The target is a MORN repeat variant from Streptomyces, and the sequence used may be a single domain of the protein. Its binding site spans a series of strands and adjoining loops, where acidic side chains lie alongside aromatic, aliphatic and basic ones.

Target sequence: MTSPKRIDIDDPEVDMDGGGNLSYKGEPFTGEVAEYAGDSLISLDEYADGVLHGKSQEWHLNGTLSSAGRAKHGHPVGTWKQWHPNGSIASERVFAAAGRTMLSDRAWDENGNLTREWQRNTD

The binder is a nanobody (VHH) with this starting sequence: QWQLVESGGGLVQAGGSLRLSCTASGFSYRISKMGWYRQTAGNEREWVAFITQALYPIYADSVKGRFTISRDNAKNTVYLQMNSLKPEDTAVYYCAARVIGFGPRSWGQGTPVTVSS

Backbone model:
Amino acid sequence: MTSPKRIDIDDPEVDMDGGGNLSYKGEPFTGEVAEYAGDSLISLDEYADGVLHGKSQEWHLNGTLSSAGRAKHGHPVGTWKQWHPNGSIASERVFAAAGRTMLSDRAWDENGNLTREWQRNTD
Amino acid sequence: QWQLVESGGGLVQAGGSLRLSCTASGFSYRISKMGWYRQTAGNEREWVAFITQALYPIYADSVKGRFTISRDNAKNTVYLQMNSLKPEDTAVYYCAARVIGFGPRSWGQGTPVTVSS
């Protein structure tokens, strides 16, 4: 039984190019990449063969989830959500299954009032 | 390809103030948070402050009460107001942004800040 390998983005053996491709000890990395602010985990991203692929998560410093979604081959896909520190929804963005087009974008303030709304016109 | 461009660094006396700014170009609607790290010679970079797209700021304990981060989402620009500066704040300050679909973060080239005693 094996768990996915997890590395720290600040590990000196980690290298990331301008396109977001990540290597660890000179090899394209497969596993989880974590980022910390002090002792607090603030992001965790799944990689396959050096590119973002799988779950992508962020947390507020108080430990509550701040962002979640999935990527395929270095592109966001499906529904991505962000939350305020009080746990209420802050934004929801939907990306096409192929990962190249944002289909909609909505945002809310901490009281639940809609503050931004856009949808792609497919006609 | 997107970029981060920092400005506002310089030399200031202890107790003084500086305002850093950083503008991101490219994927403006995909930036989930922006912020600042700093690095002194011979040391690892340390986080200073971040601000989310929803404008929620977070600060390292060493700068709370002295530094204020703010963000203009329309301009994709983050600002760091640094007040009550101390010699230990001397560092190269790096703008950082996290872009949805691009993983943890990307860096600017850095802007040096020197606080003289």

Numbering runs sequentially along each chain and follows no antibody scheme. Every statement about binding rests on a computed assessment of a predicted structure, so neither structures nor outcomes are measured. Each mutant is built on, and compared with, the best design so far, called the incumbent.

Gly101Lys replaces a CDR3 glycine that lightly brushes target Leu52, Gly74, His75, Pro76 and Trp80. From what the model says, the edit likely diminishes binding greatly. The mutant has no reliable pose, which suggests that a long, charged side chain does not fit this partly hydrophobic spot.

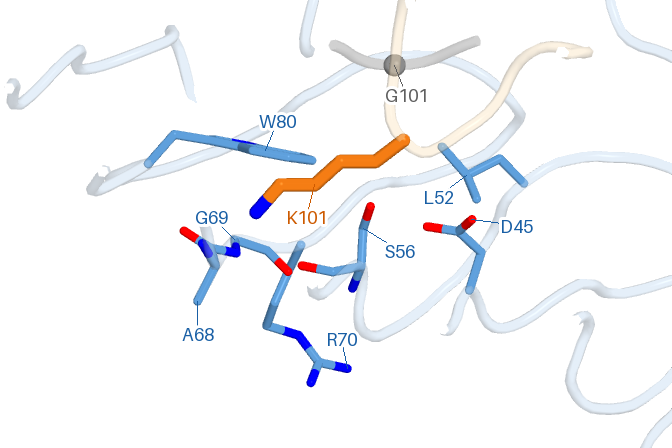
Gly101Lys is laid onto the earlier design's pose near target Asp45, Leu52, Ser56 and Trp80, with the old residue gray, the new one orange and target residues blue. The close-ups each come from a single predicted structure, whose polar contacts are dashed; some don't hold up in repeat predictions, and the text doesn't count them.

Gln53Glu alters a CDR2 residue that hydrogen-bonds to target Arg93. Once it is introduced, the predicted interaction strengthens. The hydrogen bond becomes a salt bridge, probably because glutamate keeps the reach of glutamine while adding a complementary charge. This mutant becomes the incumbent.

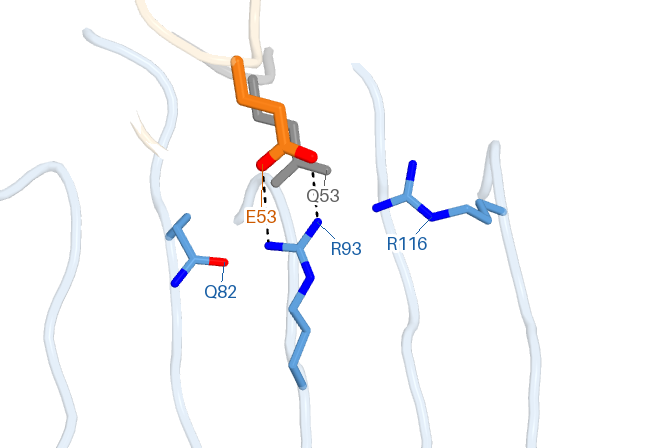
Gln53Glu is shown with target Gln82, Arg93 and Arg116.

Tyr29Phe removes the hydroxyl from a CDR1 tyrosine that rests against target Pro76, Phe95 and Arg100 and hydrogen-bonds to that arginine's backbone. The edit appears detrimental to predicted binding. Phenylalanine makes no lasting contact, and binder Ser32 loses its bond to target Glu58, so the hydroxyl may anchor both ring and loop.

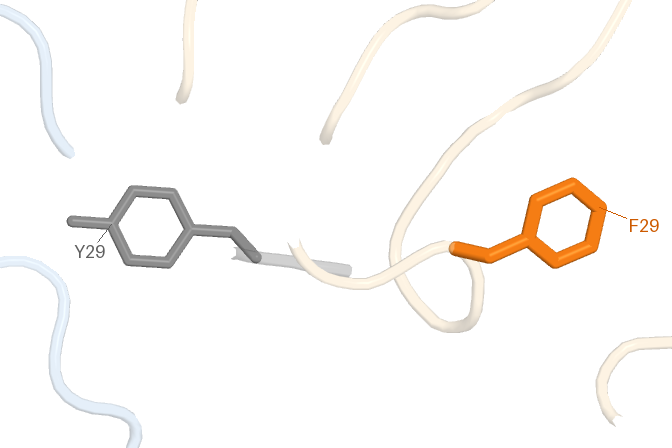
Tyr29Phe is shown with the old binder laid onto the new pose.

Ile100Val/Arg105Ile changes two CDR3 residues. The isoleucine lies against target Trp80, Arg93 and Phe95, while the arginine touches target Ile9 and forms salt bridges with target Asp10 and Glu35. The computed call is far worse, with no dependable pose. Lost charge pairing and reduced hydrophobic contact are both plausible causes, and the mutant does not separate them.

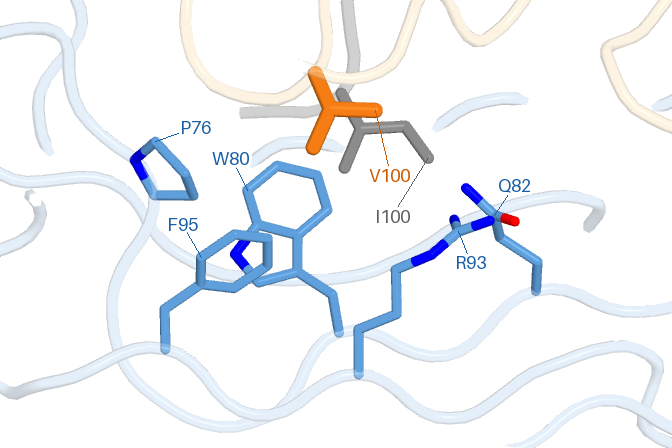
Ile100Val is shown with target Trp80, Arg93 and Phe95.

Ile100Phe/Gly103Arg enlarges the same isoleucine and replaces a CDR3 glycine that grazes target Asp45, Tyr47 and Leu52. According to the model, the pair likely diminishes binding. The new arginine bonds to target Ser43 and Asp45, but the phenylalanine misses target Phe95, the pose shifts, and contacts with target Gly38, Ile42 and Glu58 are lost. The added bulk may push the binder out of register.

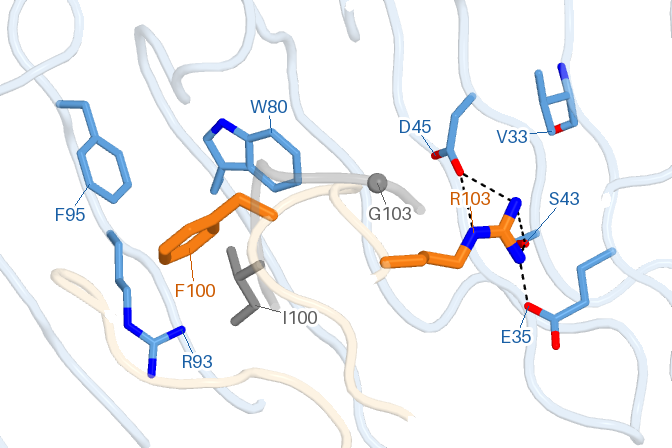
Ile100Phe/Gly103Arg is shown with target Ser43, Asp45, Trp80, Arg93 and Phe95.

Ser32Ala/Pro104Asp replaces a CDR1 serine that hydrogen-bonds to target Glu58 and a CDR3 proline seated on target Met16 and Tyr47. Once both edits are introduced, the modelled interaction weakens sharply, and the binder cannot be placed with confidence. The cause could be the missing hydroxyl, a carboxylate facing a nonpolar patch, or both.

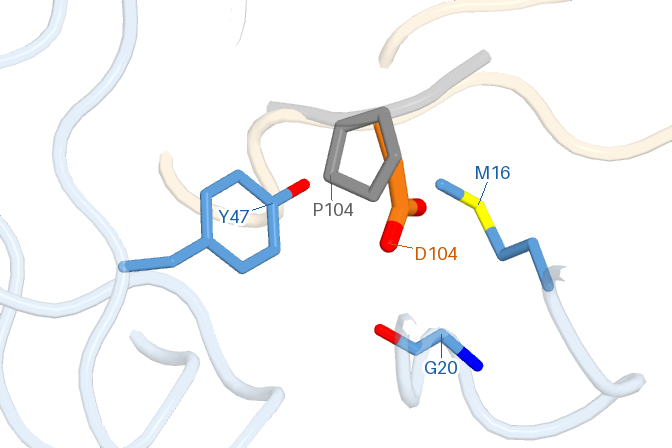
Pro104Asp is shown with target Met16, Gly20 and Tyr47.

Phe50Gln exchanges a CDR2 ring that touches target Ile42 for an amide. It appears inconsequential for predicted binding. Glutamine finds no stable partner, and binder Trp47 trades target Ala37 and Gly38 for target Leu61. The ring's contact seems dispensable or compensated, and the incumbent stays.

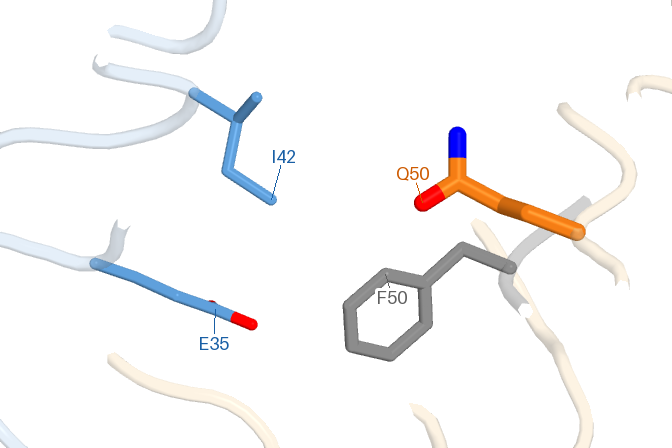
Phe50Gln is shown with target Glu35 and Ile42.

Tyr56Lys/Pro104Met replaces a CDR2 tyrosine that hydrogen-bonds to target His84 and Glu110 and leans on target Pro85, together with the proline on target Met16 and Tyr47. The predicted call is far worse. No credible pose emerges; methionine may be too large for the proline's place, although the lysine could also be responsible.

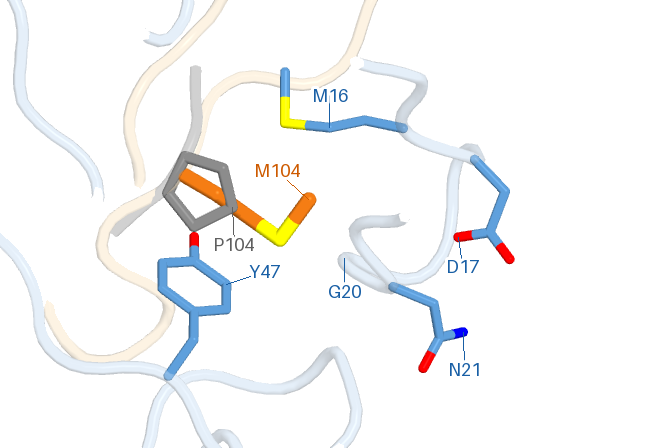
Pro104Met is shown with target Met16, Asp17, Asn21 and Tyr47.

Lys33Arg/Phe102Arg changes a CDR1 lysine salt-bridged to target Glu58 and a CDR3 phenylalanine that only skims target Leu52, Gly74 and Arg100. From what the model says, the pair likely enhances binding greatly. Binder Arg33 bridges target Glu35 and Glu58 and lies against target Ile42, while binder Arg102 hydrogen-bonds to target His75 and the backbone of target Gly74. The broad guanidinium groups probably help by reaching several partners at once, though their separate shares are unknown. Both edits are carried forward.

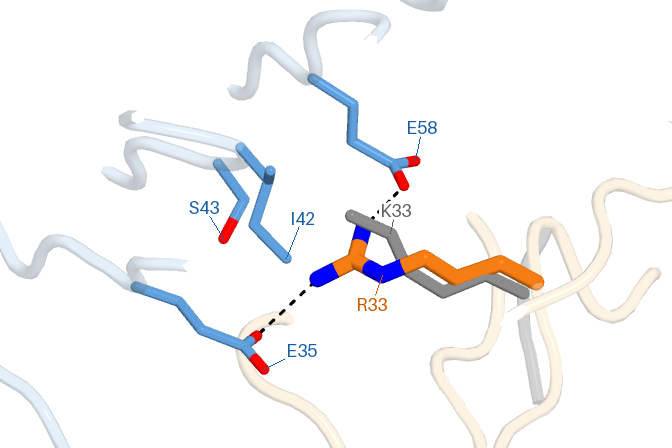
Lys33Arg is shown with target Glu35, Ile42, Ser43 and Glu58.

Arg102Asn shortens the residue now bonded to target Gly74 and His75. With this edit in place, the predicted interaction weakens. Asparagine makes only glancing contact with target Leu52 and Gly74 and seems too short to keep the hydrogen bonds, which supports a contribution from the arginine itself.

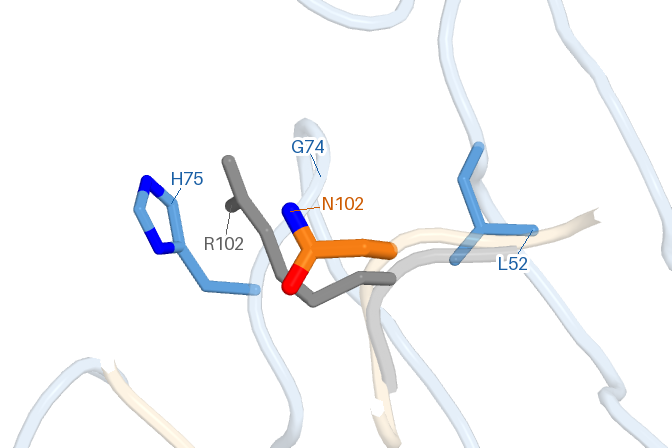
Arg102Asn is shown with target Leu52, Gly74 and His75.

Tyr56Val removes the tyrosine that engages target His84, Pro85 and Glu110. In the model it appears to matter little for binding, and the incumbent stays. Valine keeps only the contact with target Pro85, so the tyrosine's hydrogen bonds probably add little.

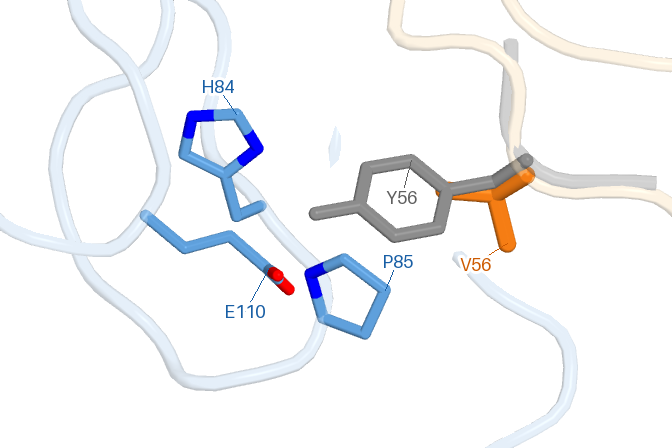
Tyr56Val is shown with target His84, Pro85 and Glu110.

Arg102Tyr/Pro104Gly replaces the arginine bonded to target Gly74 and His75 and the proline that now touches target Ile9, Met16 and Tyr47. The computed call is no real difference, and neither edit is kept. Both new residues hydrogen-bond through their backbones to target Tyr47, and the glycine also reaches target Asp45. These bonds may offset the lost side-chain contacts.

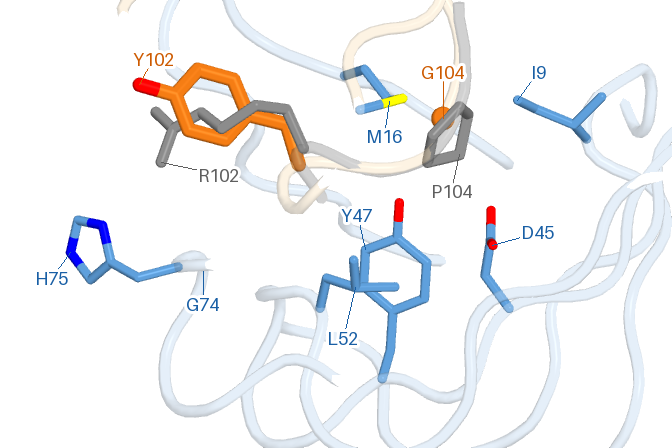
Arg102Tyr/Pro104Gly is shown with target Met16, Asp45, Tyr47, Gly74 and His75.

Arg98Asn/Gly101Tyr alters a CDR3 arginine that forms salt bridges with target Asp45 and Glu58 and hydrogen bonds with target Ser43 and Ser56, along with the glycine near target His75, Pro76 and Trp80. The model indicates that the pair likely diminishes binding severely, and it yields no trustworthy pose. Either dismantling the polar network or crowding the glycine's site could account for this.

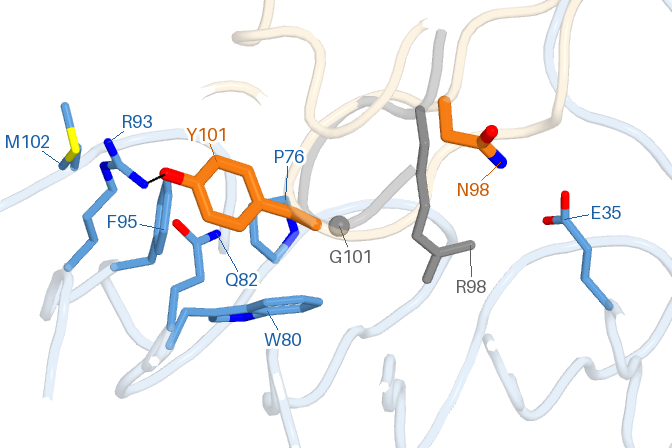
Arg98Asn/Gly101Tyr is shown with target Glu35, Pro76, Trp80 and Phe95.

Ser32Tyr puts an aromatic ring in place of the serine bonded to target Glu58. Once it is introduced, the predicted interaction weakens greatly. Tyrosine presses against target Glu58, Ser67 and Gln82 without that hydrogen bond, and binder Arg98 loses its bond to target Ser43. The ring probably disturbs a polar cluster that its packing cannot replace.

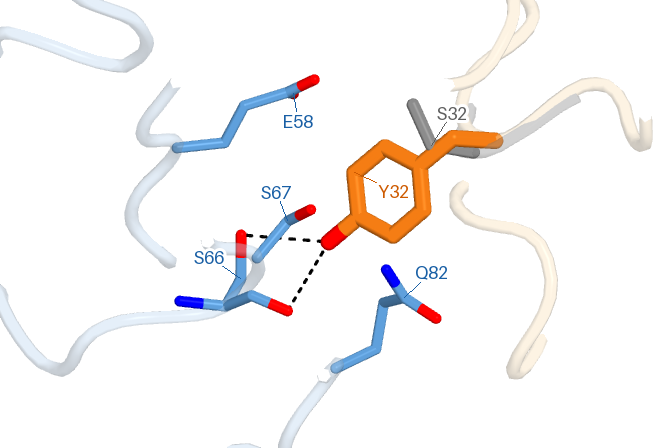
Ser32Tyr is shown with target Glu58, Ser66, Ser67 and Gln82.

Ile58Glu places a charge at a binder CDR2 position that rests on target Leu61. It appears beneficial to predicted binding and joins the incumbent. The glutamate still touches that leucine and forms no salt bridge, so its own contacts do not explain the gain. Elsewhere, binder Arg33 adds a bond to the backbone of target Ile42 and binder Phe50 reaches target Leu61, while binder Tyr56 loses its bond to target His84.

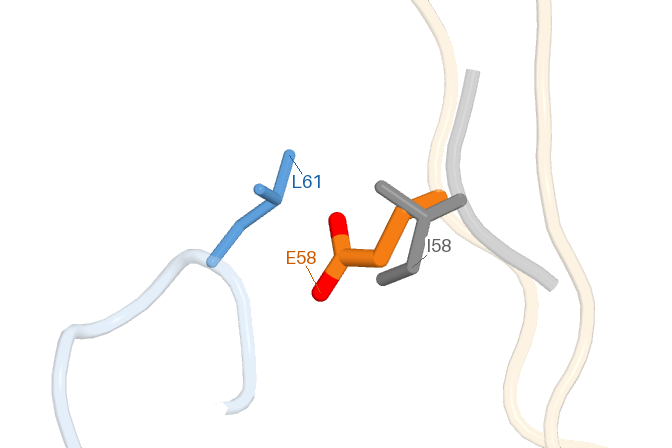
Ile58Glu is shown with target Leu61.

Arg30Pro/Tyr56Asn replaces a CDR1 arginine that pairs with target Asp105 but lies against the like-charged target Arg93, and the tyrosine on target Pro85. The predicted call is better, and both edits are retained. Proline touches target Arg93, asparagine touches target His60 and Pro85, and binder Gly101 gains a backbone-to-backbone hydrogen bond with target His75, although binder Arg102 loses its bond to that histidine. Relief of charge repulsion is a plausible reason, but neither edit is tested alone.

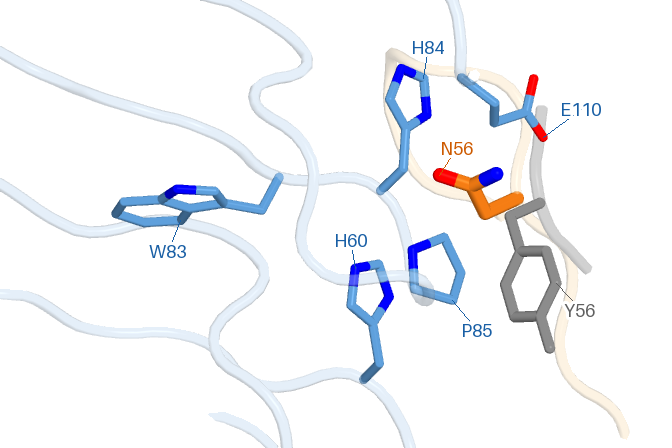
Tyr56Asn is shown with target His60, His84, Pro85 and Glu110.

Val99Ser changes a CDR3 residue with no persistent target contact. From what the model says, it likely has little effect on binding, and valine stays. Serine also lacks a partner, and new contacts elsewhere, including binder Trp2 on target Gly18 and Gly20, bring no evident gain.

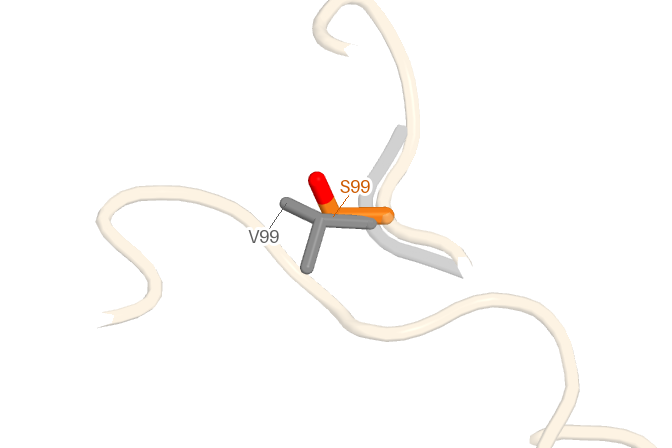
Val99Ser is shown with no target residue close enough to draw.

Val99Ile slightly enlarges the same unengaged valine. Once it is introduced, the modelled interaction persists essentially unaltered, and the incumbent stays. Isoleucine makes no steady contact either, which suggests that this side chain lies outside the interface.

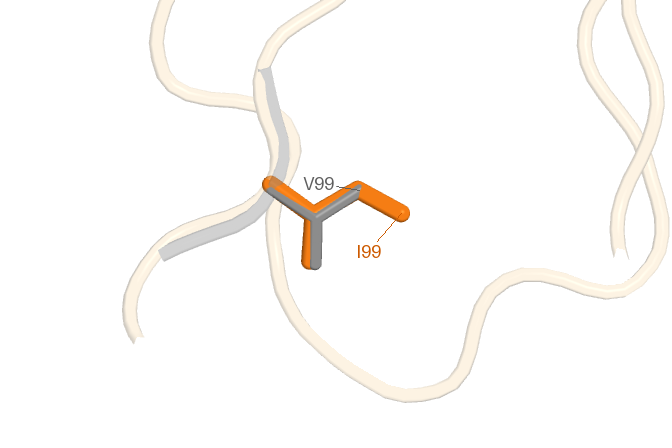
Val99Ile is shown with no target residue close enough to draw.

Gly101Leu adds a hydrophobic side chain to the glycine whose backbone now bonds to that of target His75. It appears detrimental to predicted binding. Leucine reaches target Pro76 and Trp80, but the backbone bond disappears, as does the bond from binder Arg102 to target Gly74. Together with the lysine and tyrosine mutants, this suggests that bulk here displaces the loop whatever its chemistry.

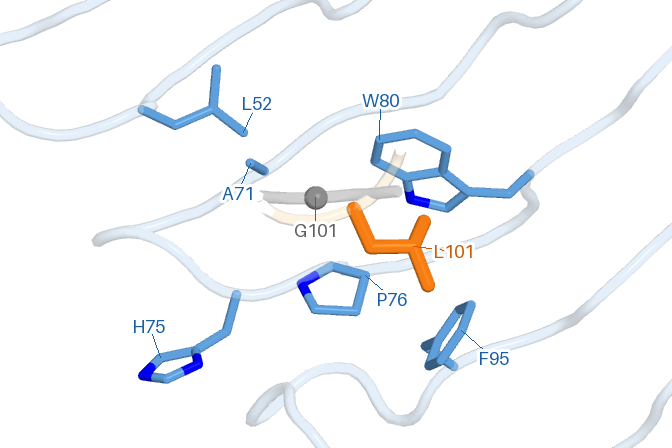
Gly101Leu is shown with target Leu52, His75, Pro76 and Trp80.

The best design overall carries Arg30Pro/Lys33Arg/Gln53Glu/Tyr56Asn/Ile58Glu/Phe102Arg. It is predicted to bind far better than the start, and its interface is modelled with confidence.

Final sequence: QWQLVESGGGLVQAGGSLRLSCTASGFSYPISRMGWYRQTAGNEREWVAFITEALNPEYADSVKGRFTISRDNAKNTVYLQMNSLKPEDTAVYYCAARVIGRGPRSWGQGTPVTVSS

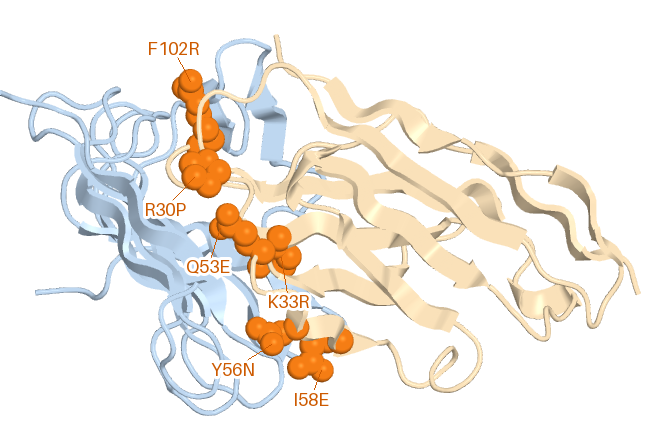
The whole final complex is shown with the target pale blue, the binder pale orange and the side chains that differ from the start as orange spheres.

The predictions favor a binder that meets the target's acidic residues Asp10, Glu35, Asp45 and Glu58 with arginines at binder positions 33, 98 and 105, although each of these is varied only alongside another edit. Near target Arg93 the preference reverses, toward glutamate at binder position 53 and possibly an uncharged residue at 30. The models also favor binder Tyr29 with its hydroxyl, a small hydrogen-bonding serine at 32, glutamate at 58, and arginine over asparagine at 102. Binder Ile100 supplies nonpolar contact with target Trp80 and Phe95, and binder Pro104 does so with target Ile9, Met16 and Tyr47.

Binder positions 50, 56 and 99 tolerate the single edits tried. The clearest things to avoid for predicted binding are bulky side chains at binder positions 32 and 101 and loss of the hydroxyl at 29. Paired edits argue, less directly, against resizing binder Ile100, enlarging binder Gly103, or placing a charged or long side chain at binder position 104.